Mutating a nanobody against a Bacillota N-acetyltransferase

The target was an N-acetyltransferase from Bacillota: MKDSIIIRTEKEKEYREVENLVRESFWNVYRPGCLEHYVLHQLRKDAAFVPELDFVMEMGEQIIGQNMFMKAEIQADDGRKIPIMTMGPICIAPNLKRKGYGKILLDYSLEQAKELGCGAICMEGNIDFYGKSGYKRDWT

The starting nanobody, numbered sequentially rather than by an antibody scheme, was: EVQLVESGGGLVQTGDSLRLSCAASGSSENVYSMAWFRQAPGKQRELVARVSRDGNTTYADFAKVRFTISRDTAKQTVYLQMSSLRPEDTAVYYCAVLGILDDYWGQGTQVTVSS

This is the structural model for those sequences.
């Protein structure tokens, strides 16, 4: 029986559950333990955090994925500051990786960011975590 | 361009309540979240509470029980109801309108809570 897939914005009451998902998804992947859930916890308190682009993916009644965006800037050669966004951390529950859910969440997230007026998105992770191509394949 | 007008700060005693308000004026197609931040002397500016365009709220741990953020979308006004105030709540409170392209900040309003 097919479970419904819904992507929507994260609610505050779900913050702990989502942090646990992130911790499980990255436990011992890049280092002993995990820092990604702590980073997420801190980023939600930052003025650059965009709650309208803070997504959870549900399958049935279970949260199975997460993605989020932060506002940032780059400096153009002429000194102008150009607004961009960074994306991540992005994750799918470990037992559901490599089944296409990551790509669904990524494609949805990028479309929503573009619709809200984002002109450029930088995909960078903690210590190159979210920008590596092998990592992006886990999202599909 | 968005202008922010804060009101409601002042000197109060421990246990008192205050209601801060912040009215946004001007035009911005990018307004998505309204928030209150605070900065005490010698400390970094920190989130107090945020309300998204959808009405979802986020509170700092110190604020979850004692403070309530609310938004009147028609008036582009955000309120912070502060109850059971303590001396450690003494700070300049800043209203913010957080958009995708631009952030707008008020000048801040002083809240001082005496013992």
């Amino acid at each position: 029986m097919k479970d419904s897939i819904i992507i929507r914005t994260e609610k505050e009451k779900e913050y702990r559950e989502v942090e646990n998902l992130v911790r499980e998804s990255f436990w011992n992947v890049y280092r002993p333990g995990c820092l990604e859930h702590y980073v997420l916890h801190q980023l939600r308190k930052d003025a650059a955090f965009v709650p309208e682009l803070d997504f959870v993916m549900e399958m049935g009644e279970q949260i199975i994925g997460q993605n989020m965006f932060m506002k940032a800037e780059i400096q153009a050669d002429d000194g102008r500051k150009i607004p961009i966004m960074t994306m991540g951390p992005i994750c799918i529950a470990p037992n559901l990786k490599r089944k296409g859910y990551g790509k669904i969440l990524l494609d949805y997230s990028l479309e929503q960011a573009k619709e809200l007026g984002c002109g450029a998105i930088c995909m960078e992770g903690n210590i190159d975590f979210y920008g590596k191509s092998g990592y992006k394949r886990d999202w599909t | 361009e968005v202008q922010l007008v804060e009101s409601g700060g002042g000197l109060v005693q421990t246990g008192d309540s205050l209601r801060l308000s912040c009215a946004a004026s001007g035009s911005s197609e990018n307004v998505y979240s309204m928030a209150w931040f605070r900065q005490a002397p010698g400390k970094q500016r920190e989130l107090v509470a945020r309300v998204s365009r959808d009405g979802n709220t986020t509170y700092a741990d110190f604020a979850k029980v004692r403070f309530t953020i609310s938004r009147d979308t028609a008036k582009q006004t955000v309120y912070l109801q502060m109850s059971s105030l303590r001396p450690e709540d003494t700070a300049v409170y800043y209203c913010a309108v957080l958009g995708i392209l631009d952030d707008y900040w008020g000048q801040g309003t002083q809240v001082t809570v005496s013992s």

Every structure and binding outcome described here was computed, not measured.

The first mutant was Y32P/N56Y. In the starting design, the initial baseline, Y32 in CDR1 rested against the target's E52 and L116, while N56 in CDR2 grazed target residues T9, E10 and K11. The modelled interaction got much weaker. The mutant could not be placed reliably on the target. Proline removes the aromatic ring and constrains the backbone, and tyrosine adds bulk at position 56, so either could have been responsible.

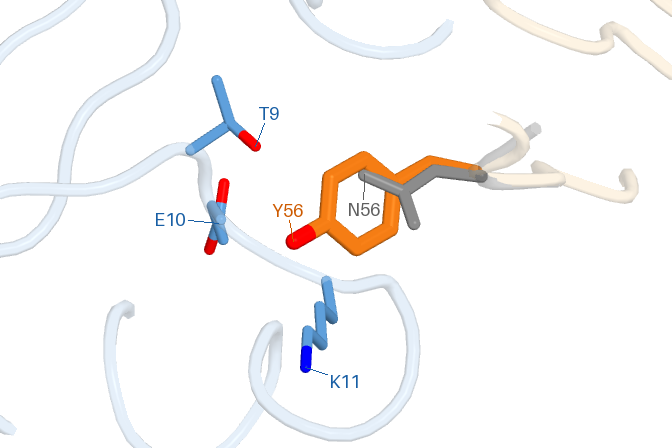
N56Y near target T9, E10 and K11, with the mutant laid onto the earlier pose, the old side chain gray, the new one orange and target residues blue. In every panel, a dashed line is a polar contact in that particular model; the text goes by what most predictions agree on, which may be fewer bonds.

D54N/D102E altered two aspartates: D54 in CDR2 brushed the target's T9, and D102 in CDR3 had no consistent partner. This mutant scored below the baseline. Its position on the target was uncertain, and such sparse original contacts did not explain why two conservative changes should matter.

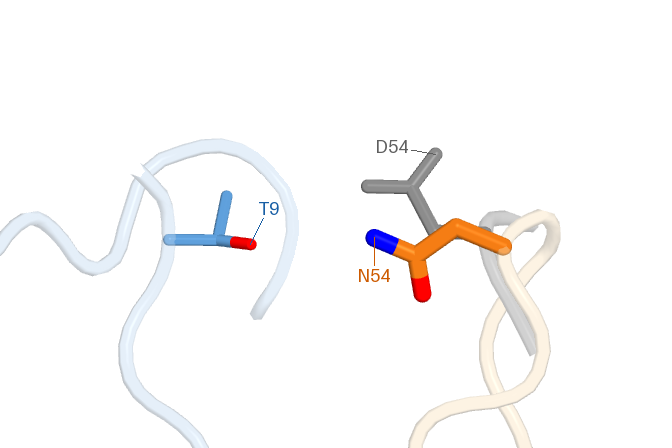
D54N beside target T9.

G99I/D103R changed two CDR3 residues that held the target's K71, G99 through a backbone hydrogen bond and D103 through a salt bridge. The modelled interface deteriorated sharply. No dependable binding mode emerged. Arginine would put a positive charge opposite the lysine, and a branched side chain might disturb the backbone geometry that glycine allowed.

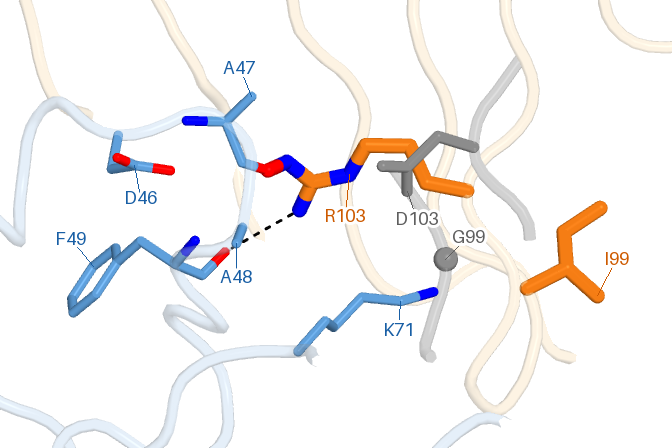
G99I and D103R with target D46, A47, A48, F49 and K71.

In R53K/I100Y, the CDR2 residue R53 had hydrogen-bonded through its backbone to target E52, and the CDR3 residue I100 had nestled against target M85 and L116. The pair was predicted to be harmful. The mutant's placement was unresolved. Lysine keeps both the charge and the backbone groups, so the larger, more polar tyrosine was a plausible culprit, though the two were not tested separately.

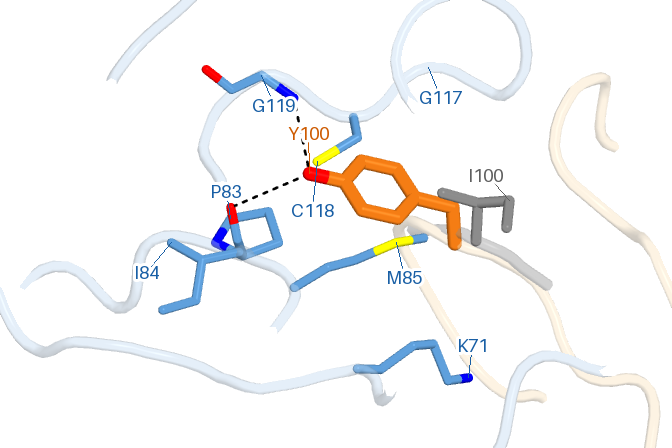
I100Y among target residues including K71, M85 and G117.

T58A shortened a CDR2 threonine that both lay against the target's Y15 and hydrogen-bonded to it. The modelled interaction got stronger, and T58A entered the baseline. A58 fitted against target E12 and Y15, while the nanobody's R50 gained a hydrogen bond to Y15. The smaller side chain probably let arginine take over as the tyrosine's partner. An existing hydrogen bond is not always worth preserving if a neighbor can supply another.

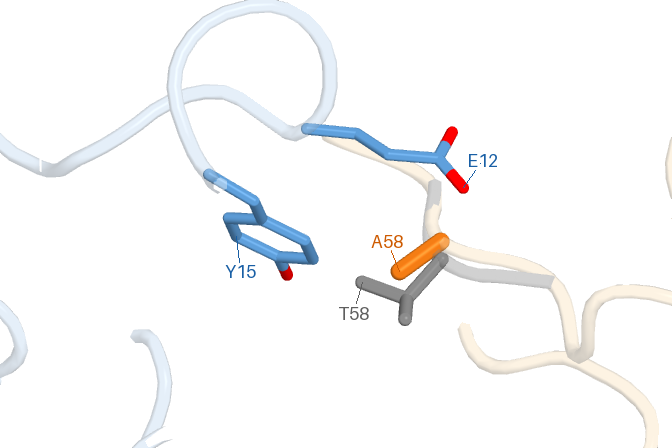
T58A beside target E12 and Y15.

S33G removed a CDR1 side chain that had hydrogen-bonded to target E52 in the starting design but only skimmed P51 and E52 in the current baseline. It scored far below that baseline. The prediction gave no trustworthy arrangement of the two proteins. Such light contact hardly accounted for the loss; glycine may have loosened the backbone next to the nanobody's Y32.

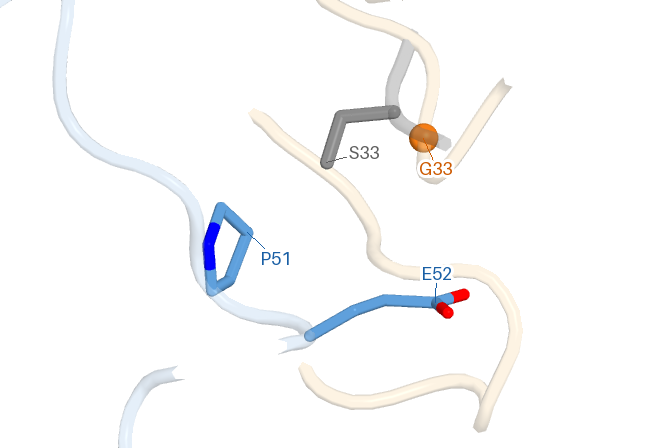
S33G near target P51 and E52.

I100K replaced the CDR3 isoleucine that sat against target M85 and L116. The modelled interface deteriorated. K100 still reached L116 but no longer M85, which the nanobody's L101 touched instead, and the nanobody's L98 lost its contact with target A47. A flexible, charged side chain probably suited this hydrophobic patch poorly, and the loop appeared to adjust around it.

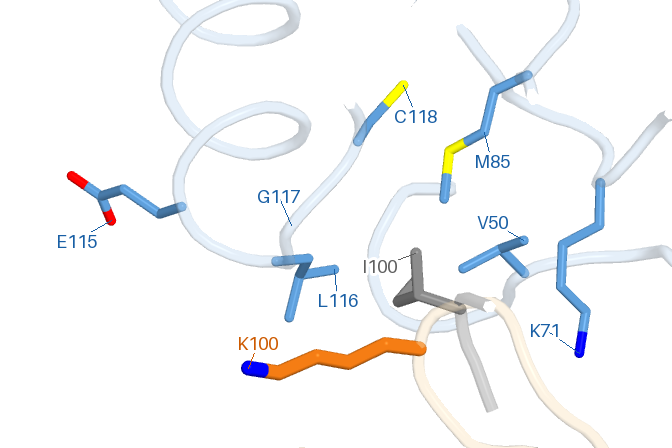
I100K among target residues including K71, M85 and L116.

T57I changed a CDR2 residue that made only glancing contact with target E12. The mutation was predicted to be harmless, with no clear gain, and the baseline stayed as it was. I57 was just as peripheral, so the added hydrophobic surface apparently had little to rest against.

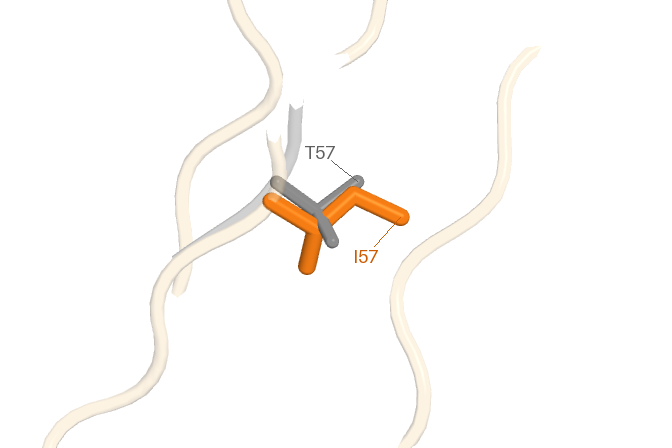
T57I, with no target residue close enough to be drawn.

S52Y/D103W put aromatic rings in place of the CDR2 serine lying against target P51 and the CDR3 aspartate paired with target K71. The modelled interaction became far weaker. The mutant had no well-defined seat on the target. Tyrosine may have crowded P51, and tryptophan could not supply the negative charge for the salt bridge.

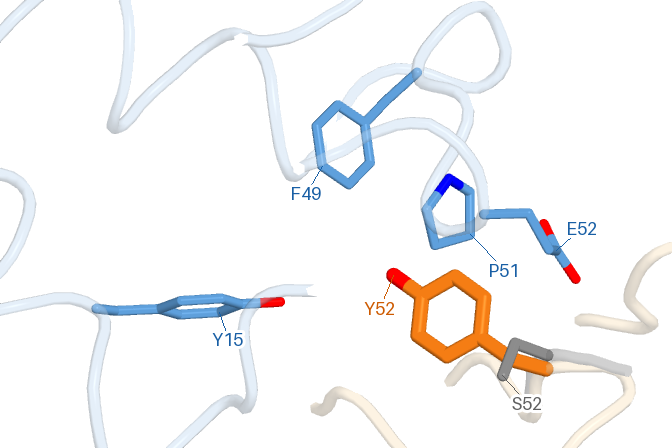
S52Y with target Y15, F49, P51 and E52, the mutant laid onto the earlier pose.

D54L/T57H changed two CDR2 residues at the rim of the interface, where D54 lightly touched target T9 and T57 lightly touched target E12. Together they were predicted to be very harmful. No reliable complex was obtained, and those faint contacts did not explain the size of the effect. Aspartate often stabilizes tight turns, so leucine might have altered the loop's shape, but histidine could also have contributed.

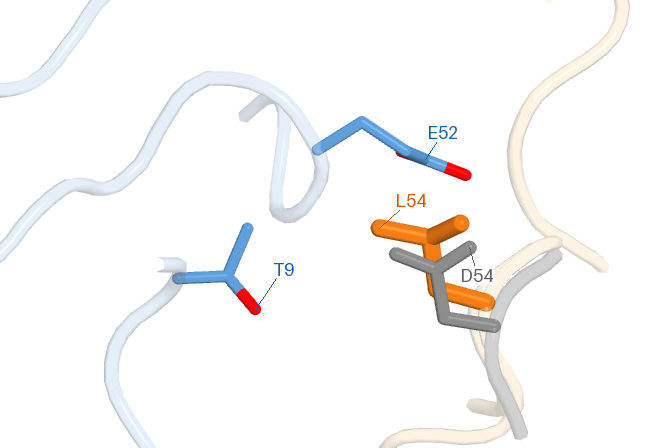
D54L near target T9 and E52.

I100V/D103S trimmed two CDR3 side chains, the isoleucine against target M85 and L116 and the aspartate bridging to target K71. The mutant scored well below the baseline. It was modelled in a different pose, with V100 against target L106 and M123 and S103 against target Y30. Reducing the hydrophobic contact while removing the salt bridge probably left too little to hold CDR3 at its original site.

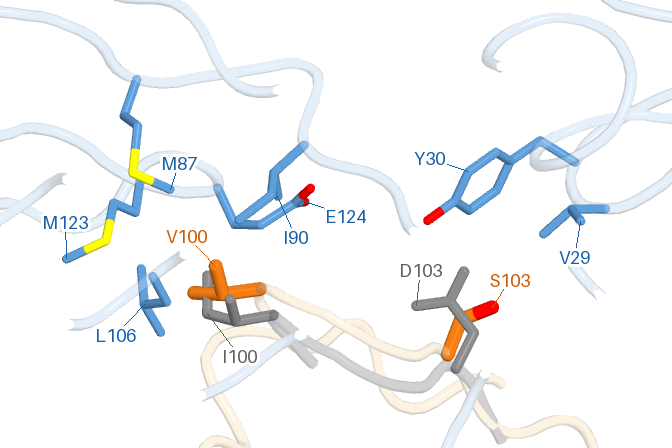
I100V and D103S with target residues including Y30, L106 and M123, the old binder laid onto the new pose.

Y59N/D103F combined a change at Y59 in CDR2, whose backbone hydrogen-bonded to target E12, with another replacement of the aspartate facing target K71. The modelled interface deteriorated severely. Where this mutant would sit remained unclear. Asparagine could in principle keep a backbone bond, whereas phenylalanine cannot form a salt bridge. Every mutant lacking D103 had fared very badly, which pointed to that charge, although each carried a second mutation.

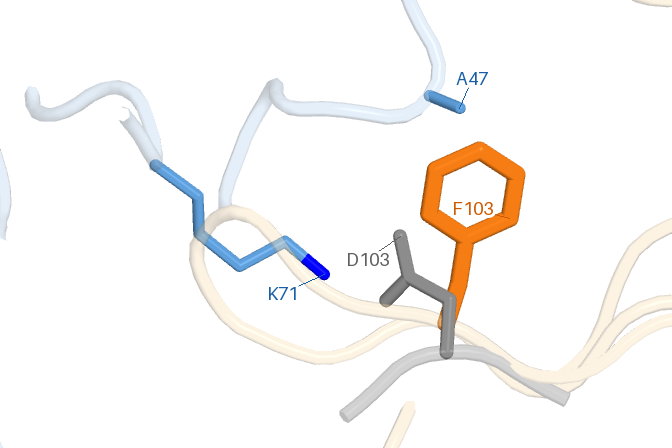
D103F with target A47 and K71, the mutant laid onto the earlier pose.

L98F/D102R changed two CDR3 residues: L98 leaned on target A47, and D102 had no lasting contact with the target. The mutant scored above the baseline, and both mutations were carried forward. F98 kept the A47 contact, R102 likewise found no regular partner, and the nanobody's Y32 regained the contact with target L116 seen in the starting design. The ring may have covered A47 more fully, or the charge reversal may have influenced the loop; the credit could not be divided.

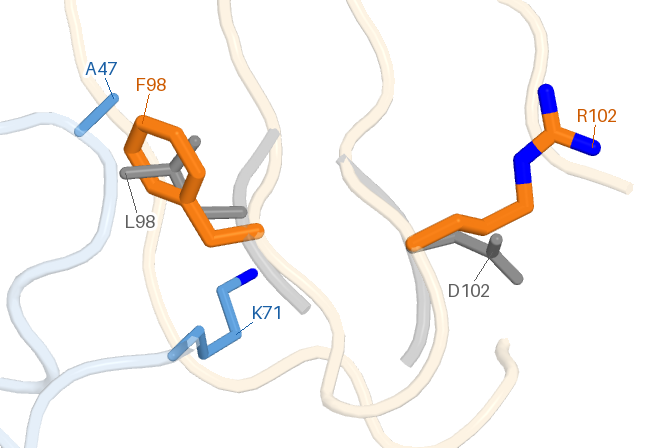
L98F and D102R with target A47 and K71.

S52T added a methyl group to the CDR2 serine, which now lay against target P51 and E52. The modelled interaction got weaker. T52 kept both contacts, but the nanobody's R53 no longer rested against E52. There seemed to be little spare room here, consistent with the earlier mutant containing S52Y.

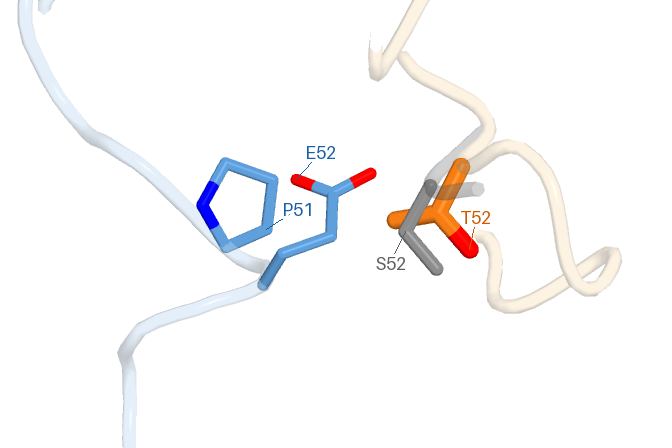
S52T beside target P51 and E52.

S28L/E29D altered two CDR1 residues, neither in regular contact with the target. The modelled interface deteriorated greatly. The new side chains also stayed clear of it, but the nanobody's Y32 and S33 settled against target P51, and its R53 lost close packing with target E52. These shifts hinted at an indirect effect through loop shape without explaining so large a loss.

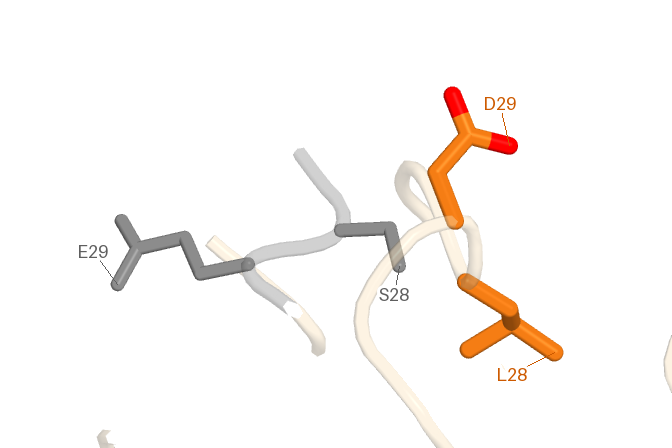
S28L and E29D, with no target residue close enough to be drawn.

S28L was then made alone, at the same serine with no target partner. It was predicted to be harmful, though less so than the pair, suggesting that E29D had added to the damage. L28 formed no stable contact, the nanobody's Y32 again met target P51, and its D54 came close to target E52. Repulsion between those two acids may have contributed.

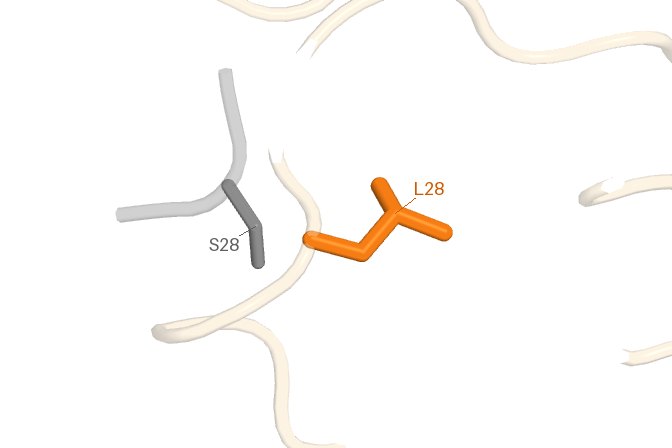
S28L, with no target residue close enough to be drawn.

D54N/L101P changed the CDR2 aspartate that brushed target T9 and a CDR3 leucine that grazed target P83. The modelled interface improved, and the mutant became the baseline. N54 hydrogen-bonded to T9, while P101 had no consistent target contact. On the nanobody, Y32 gained contact with target P51 and S52 lost it. A neutral amide could engage T9 without repelling E52, and proline may have stiffened CDR3. However, D54N had scored below an earlier baseline when paired with D102E, so any benefit may have depended on context or come from L101P.

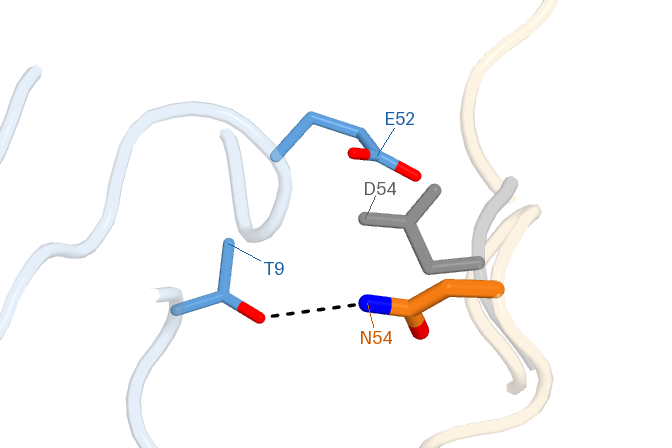
D54N with target T9 and E52.

The best design overall was this T58A/L98F/D102R/D54N/L101P mutant, which scored far above the start, with moderate confidence in its predicted interface: EVQLVESGGGLVQTGDSLRLSCAASGSSENVYSMAWFRQAPGKQRELVARVSRNGNTAYADFAKVRFTISRDTAKQTVYLQMSSLRPEDTAVYYCAVFGIPRDYWGQGTQVTVSS

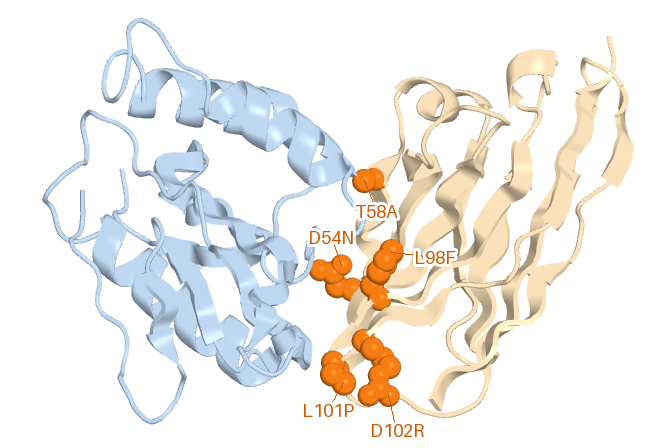
The whole final complex, with the target pale blue, the nanobody pale orange and the side chains that differ from the start as orange spheres.

Against this target, the predictions favored a CDR3 combining hydrophobic contact with a well-placed negative charge. Position 100 suited isoleucine, lying against target M85, L116 and G117. Target K71 was held by an aspartate at 103, the backbone of a glycine at 99 and a hydrogen bond from Y32 in CDR1. That tyrosine also spanned target V50, P51, E52 and L116, and the nanobody's N30 hydrogen-bonded to the L116 backbone. The aromatic F98 joined framework residues F37 and W105 around target A47, while framework L47 met target K45.

In CDR2, the predictions favored small side chains beside precisely placed polar groups. Alanine at 58 accompanied a hydrogen bond from R50 to target Y15, with that arginine also lying along target F49 and P51. Serine was preferred at 52, R53 engaged target E52 through both its backbone and a salt bridge, asparagines at 54 and 56 bonded to target T9, and the Y59 backbone bonded to target E12.

The single mutations argued against lysine at 100, added bulk at 52, glycine at 33 and leucine at 28, while position 57 tolerated isoleucine. Paired mutations argued, less directly, against giving up D103, G99 or Y32. Even CDR1 residues that never steadily touched the target affected the modelled interaction, so a lack of contact did not make a position safe to change.